# Reading a nanobody interface, one replacement at a time

The target is a DUF4157 domain-containing protein from Candidatus Jorgensenbacteria; the sequence shown may be only one domain of it.

Target sequence: MGSRNMKKIAFVLNLPWSLAGLFYSLLMLPRNIKTDKLQFVMVLRVRRLWINEVVLRRRVRGFTLGNTILLSDVADNNTYDHEIVHVRQFMKEPFIFPLFYCFEFIKHGYQNSKYEKEAYQRTNE

The binder is a nanobody, a single antibody domain that meets its target mainly through three loops, CDR1, CDR2 and CDR3.

Starting binder sequence: DVQLVESGGGVVQPGGSLRLSCVASGYTSSPDYFGWYRQAPGKEREKVAHIGPSGLTLYADSAKGRFTISRDESKNTVYLQMNSLRPEDTAAYYCRALDLLYYANYWGQGTLVTVSS

Computed backbone of the complex, before any changes:
């Protein structure tokens, strides 16, 4: 049951979020778009994630929405690997993951979010 | 179901080189991480190297500068190029694959590397 077909279903169920990510990137002038069908991701490179940086009042190198990853010009391979963890989290709870993320953020904040802790841990393993 | 098959082990003289291969078979998508571990007789299994989704690599201190991990995503294959081999590199070498979506760890059965005169 851990087949490629199950990953395809999760990808399709996440399409509304993935397309929202694509359109969101258009506000920040994407420079490059790349798909990786084996990883089930679409990657858009933008010069700067300026909307995220204004909202969060800090530097932001990567952002994930559904199966779409946005990377700034200063993002590195460590940033990409971090965002891949978020794509997998989205795929575990297709379509509804943002609700789970929001509840976790409300209860524990960004620093103590189990989803952010997992992303940092896996990137350093 | 994913299966890992290692190859490339053997007997080599100190200073020699070997290239280990690990082929992941099955109809799963590409695993997120591949790694190489080794276990010498009477010792605990230790990480040698791993490679992530971006191609980012990490090496144990004992392997830095001598070993290189790489992957070919089109073939679901990971390699370990081992150069400047030493007798202390003698061990069974195991391939590991990690699929983050299912928290599935897959291990190969190992390939023996012997470095001796």

Residues are numbered sequentially along each chain as shown. The site lies mostly on target helices, with a few loop residues at its edge. It mixes basic residues (K7, R88, K92, R122), acidic ones (D81, E118, E125) and nonpolar ones (M6, I84, V85, M91). Structures and binding outcomes here are all computed, and none has been measured.

The working design is the best binder so far. Each trial changes it, and the change is kept only if the result is predicted to be better.

## 1. L56S and L58I

What happens when two CDR2 leucines of the binder are changed together? In the starting design, L56 rests against target N77 and N78, while L58 only grazes N124 and E125.

Prediction: the pair is tolerated, with binding about the same, so the working design stays as it was. S56 keeps only light contact with target N77, N78 and D81, and I58 touches what L58 did. Elsewhere, binder Y27 now meets target S3, and the backbone of T28 hydrogen-bonds to R4. These small gains may offset the nonpolar surface lost at 56.

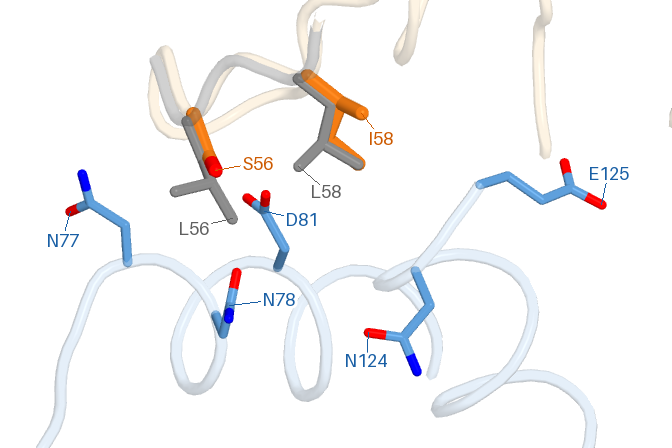
Close-up of L56S and L58I, with the old side chains in gray, the new ones in orange and target residues N77, N78, D81, N124 and E125 in blue. These views use one predicted model apiece and draw its polar contacts as dashes; the discussion ignores those that don't recur across predictions.

## 2. Y33M and L56I

Can CDR1 position 33 do without its tyrosine while L56 becomes isoleucine? The side chain of Y33 hydrogen-bonds to the backbone of target R122; L56 lies against N77 and N78.

Prediction: this pair is damaging, by a large margin, and is not kept. The model offers no reliable pose, so any new contacts are unknown. Methionine lacks tyrosine's hydroxyl, and losing that hydrogen bond may contribute, but the trial cannot separate the two replacements.

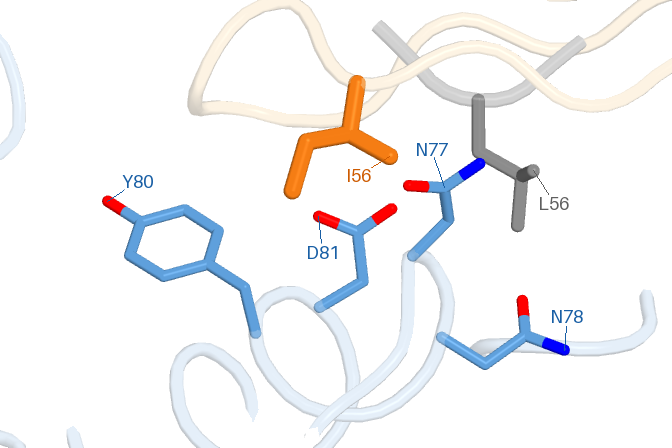
Close-up of L56I, with target residues N77, N78, Y80 and D81.

## 3. Y27F and L101N

How does the interface respond to Y27F in CDR1 and L101N in CDR3? Y27 has no steady contact with the target. L101 sits against target K7, M91 and K92.

Prediction: affinity is expected to fall sharply, and the working design is unchanged. No dependable placement emerges for either new side chain. Asparagine is polar where leucine offered nonpolar surface beside M91, a plausible cause, though Y27F changed at the same time.

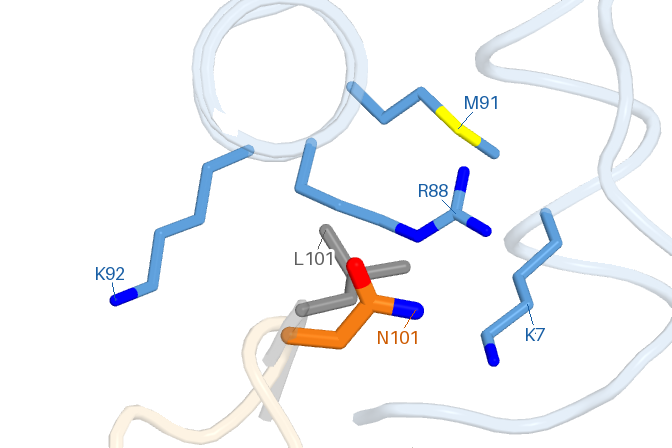
Close-up of L101N, with target residues K7, R88, M91 and K92.

## 4. S54Y

Is there room for a tyrosine at CDR2 position 54? The small S54 is well occupied: it hydrogen-bonds to the backbone of target N77 and to D81, its own backbone also bonds to D81, and it touches Y80.

Prediction: by the score, S54Y is far inferior, and serine stays. The modelled pose is too uncertain to show where the tyrosine goes. The likely problem is size, since a bulky ring replaces a small side chain in close contact with the target.

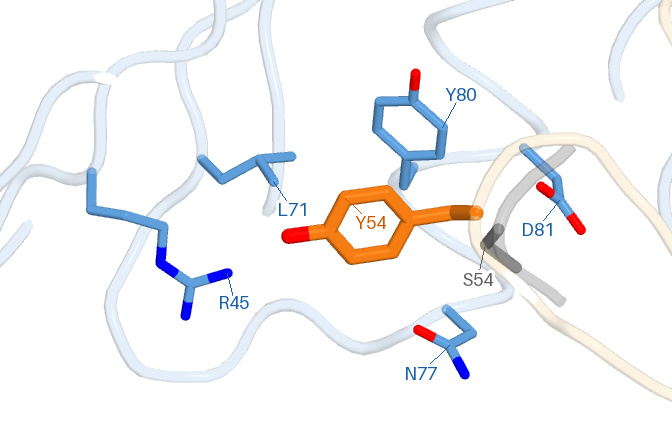
Close-up of S54Y, with target residues R45, L71, N77, Y80 and D81.

## 5. Y102N

What does the ring of Y102, in CDR3, contribute? It lies against target K7, and here asparagine takes its place alone.

Prediction: the replacement is expected to reduce affinity, plainly but less drastically than the trials just before it. It is not adopted. The new contacts cannot be read with confidence. Asparagine is smaller and more polar, so lost nonpolar surface is a reasonable inference.

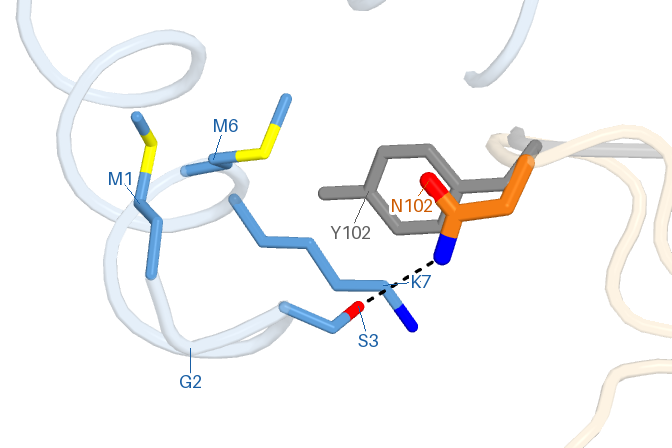
Close-up of Y102N, with target residues M1, G2, S3, M6 and K7.

## 6. D99V

Does the negative charge of D99, in CDR3, matter? D99 forms a salt bridge with target K7, and valine carries no charge.

Prediction: binding is greatly diminished, and D99 remains. The model does not settle on a trustworthy pose. Because this is the only replacement, the loss belongs to it, and the missing charge pairing with K7 is the likely reason.

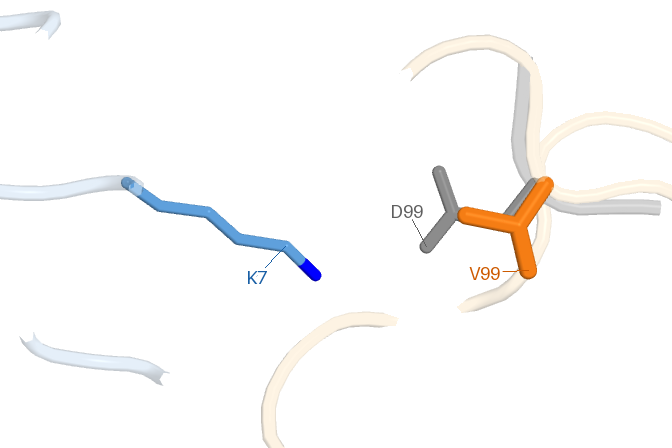
Close-up of D99V, with target residue K7.

## 7. L101F and Y102K

Could a larger nonpolar residue at 101 work beside a lysine at 102? L101 contacts target K7, M91 and K92, and its neighbor Y102 contacts K7.

Prediction: predicted affinity is much lower, so both original residues stay. Once more, no believable arrangement comes out of the model. Y102K puts a positive charge near the target's own K7, and repulsion may play a part; the share due to L101F is unknown.

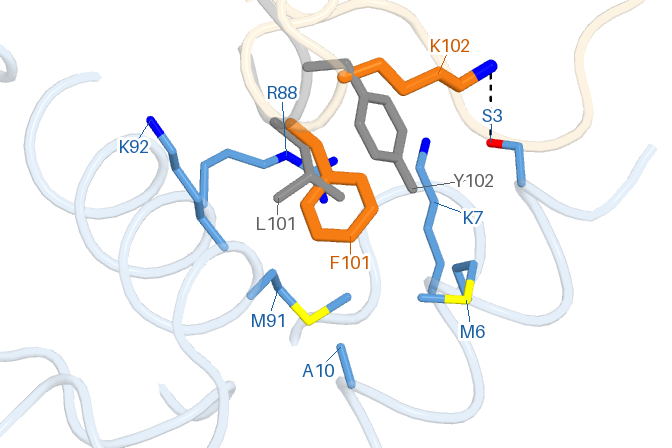
Close-up of L101F and Y102K, with target residues S3, M6, K7, A10, R88, M91 and K92.

## 8. D99Y and Y102S

If D99 becomes tyrosine and Y102 becomes serine, can the loop still hold K7? In the working design, D99 makes a salt bridge with that target lysine and Y102 lies against it.

Prediction: the double replacement is damaging, again by a large margin, and is set aside. Its contacts remain unresolved. Tyrosine, like the valine of D99V, cannot supply the negative charge that pairs with K7. That fits the result, though Y102S may add to the loss.

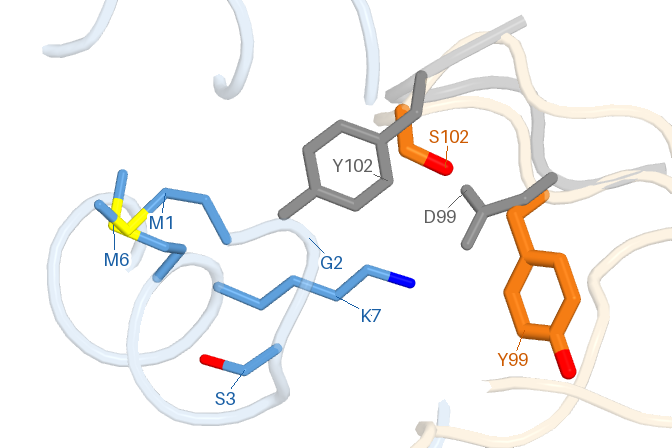
Close-up of D99Y and Y102S, the variant laid onto the earlier design's pose, with target residues M1, G2, S3, M6 and K7.

## 9. Y33V and L56G

What if positions 33 and 56 both shrink? Y33 hydrogen-bonds to the backbone of target R122, and L56 covers part of N77 and N78.

Prediction: a steep loss of binding is expected, and the working design does not change. The pose is not reliable enough to describe. Valine has no hydroxyl to replace tyrosine's hydrogen bond, and glycine has no side chain to cover the asparagines; either could contribute.

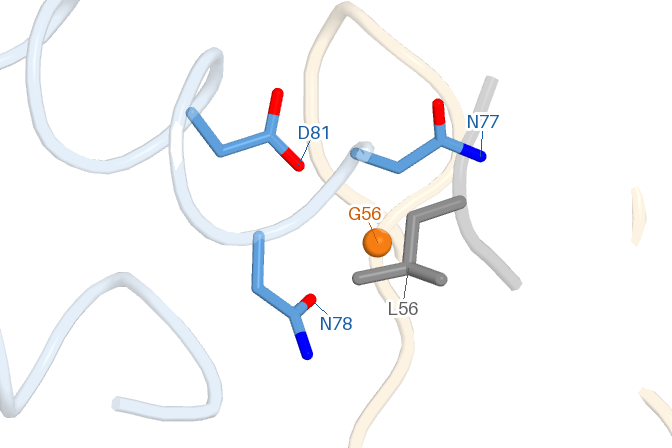
Close-up of L56G, with target residues N77, N78 and D81.

## 10. T28D

Can CDR1 position 28, which has no steady target contact as threonine, be put to use as aspartate?

Prediction: T28D is advantageous, and it joins the working design. D28 now touches target G2, S3 and R4, and its side chain hydrogen-bonds to the backbone of S3 and R4. Nearby, binder S29 gains a hydrogen bond to S3 and contact with R4. An acidic residue plausibly suits this spot beside the basic R4.

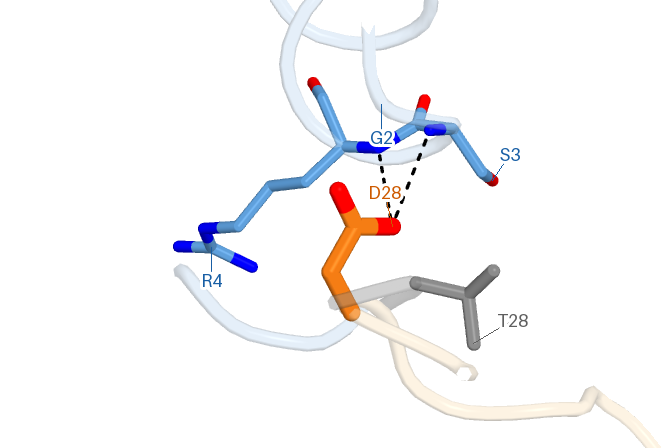
Close-up of T28D, with target residues G2, S3 and R4.

## 11. Y27M and Y33R

Can arginine at 33 replace tyrosine when Y27 also becomes methionine? Y27 makes only slight contact with target K7, while Y33 keeps its hydrogen bond to the backbone of R122.

Prediction: the pair is far inferior by the score and is dropped. Yet R33 makes more contacts, with side-chain hydrogen bonds to the backbone of target R122, T123 and E125. Meanwhile D28 loses its contact with G2, and S29 loses S3 and R4. That weakening may matter, but the contacts do not fully explain so large a drop.

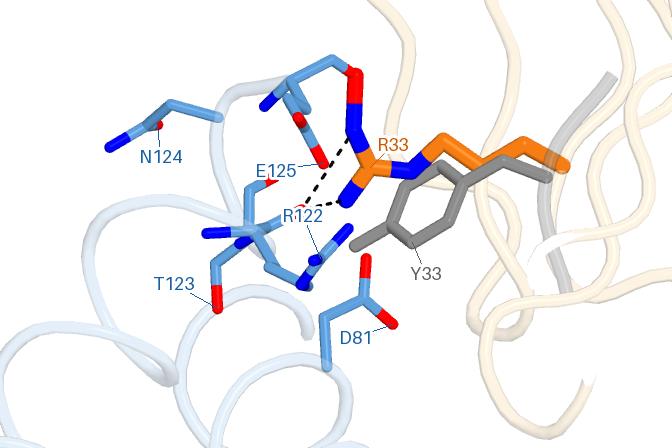
Close-up of Y33R, with target residues D81, R122, T123, N124 and E125.

## 12. Y33P and L56P

How do prolines fare at 33 and 56? The residues they replace are Y33, bonded to the backbone of target R122, and L56, resting on N77 and N78.

Prediction: binding is strongly diminished, and neither proline is kept. No firm pose is available. Proline cannot offer tyrosine's hydroxyl and is also rigid, so it may disturb the loops; the two effects cannot be told apart here.

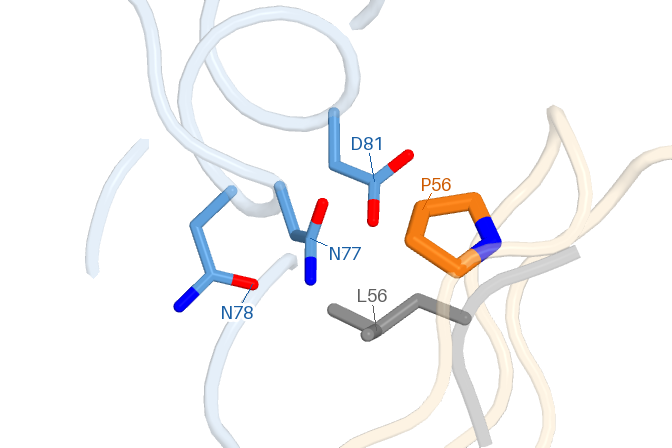
Close-up of L56P, with target residues N77, N78 and D81.

## 13. Y102L and Y103D

What if two neighboring CDR3 tyrosines become a leucine and an aspartate? In the current pose Y102 only skims target M6, while Y103 hydrogen-bonds to K92 and lies against it.

Prediction: the pair is expected to enhance affinity, and both replacements carry forward. L102 now sits firmly against M6, and D103 forms a salt bridge with K92, despite lying near the like-charged E118. Nonpolar contact and opposite charge both fit, but the gain belongs to the pair.

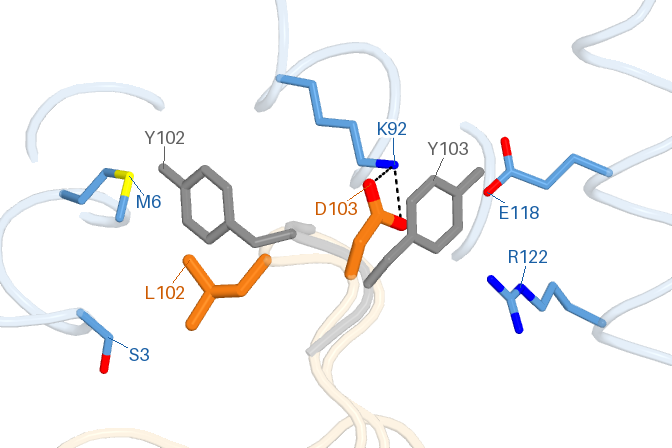
Close-up of Y102L and Y103D, with target residues S3, M6, K92, E118 and R122.

## 14. G52R and L56S

Can a long, charged side chain at CDR2 position 52 reach the target while L56 becomes serine? G52 barely meets target D81, and L56 covers N77 and N78.

Prediction: predicted affinity is higher, and both replacements enter the working design. R52 forms a salt bridge with D81 and hydrogen-bonds to N78 and the backbone of T123. S56 keeps contact with N77, and binder E73 gains L38. In exchange, S29 loses S3 and R4, and P53 loses D81. The new charge pairing likely helps, though the two replacements are not separated.

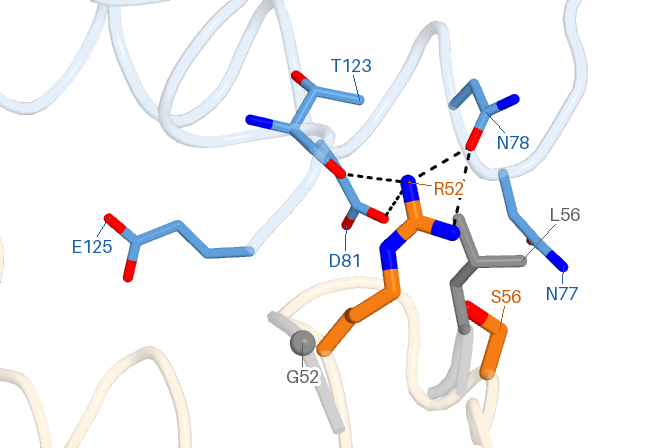
Close-up of G52R and L56S, with target residues N77, N78, D81, T123 and E125.

## 15. P53N

Would a polar side chain serve better at CDR2 position 53? The backbone of P53 hydrogen-bonds to target Q39, and its ring lies against I84.

Prediction: P53N is damaging, by a wide margin, and proline stays. N53 does hydrogen-bond to Q39 through its side chain, but contact with I84 goes. Around it, R52 loses its salt bridge with D81 and its bond to N78, and Y33 loses the backbone of R122. New contacts from S30 and R52 apparently do not compensate.

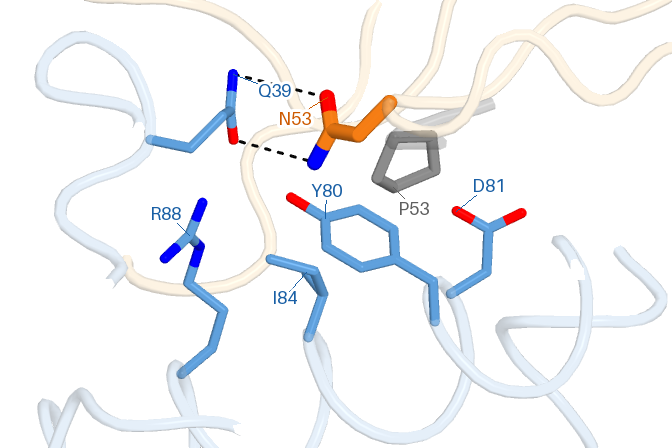
Close-up of P53N, with target residues Q39, Y80, D81, I84 and R88.

## The final design

The overall best is the working design from trial 14, carrying T28D, G52R, L56S, Y102L and Y103D. It is predicted to bind far better than the starting design.

Final binder sequence: DVQLVESGGGVVQPGGSLRLSCVASGYDSSPDYFGWYRQAPGKEREKVAHIRPSGSTLYADSAKGRFTISRDESKNTVYLQMNSLRPEDTAAYYCRALDLLLDANYWGQGTLVTVSS

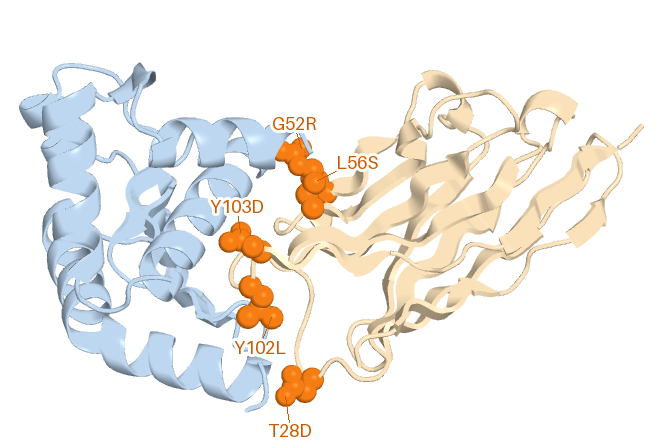
The whole final complex, with the target in pale blue, the binder in pale orange and the side chains that differ from the start as orange spheres.

## What this target wants from a binder

The predictions favor matching charges. An acid at 99 facing target K7 has the clearest support, since D99V alone is costly. An acid at 28, near R4, helps by itself. An acid at 103 for K92 and an arginine at 52 for D81 look favorable, but each arrived with a partner.

In CDR3, the predictions favor nonpolar leucine at 101, and at 102 as well. Asparagine at 102 hurts alone, while the other evidence at these two positions comes from pairs.

In CDR2, they favor a small serine at 54 and proline at 53. Position 56 accepts serine in both trials that include it; its isoleucine, glycine and proline versions were tried only alongside changes to Y33.

Tyrosine at 33 is best left alone: every pair that replaces it is predicted to fare far worse, even when arginine gains hydrogen bonds. What to avoid, then, is bulk at 54, loss of the acid at 99, and trading established contacts for a few new polar ones.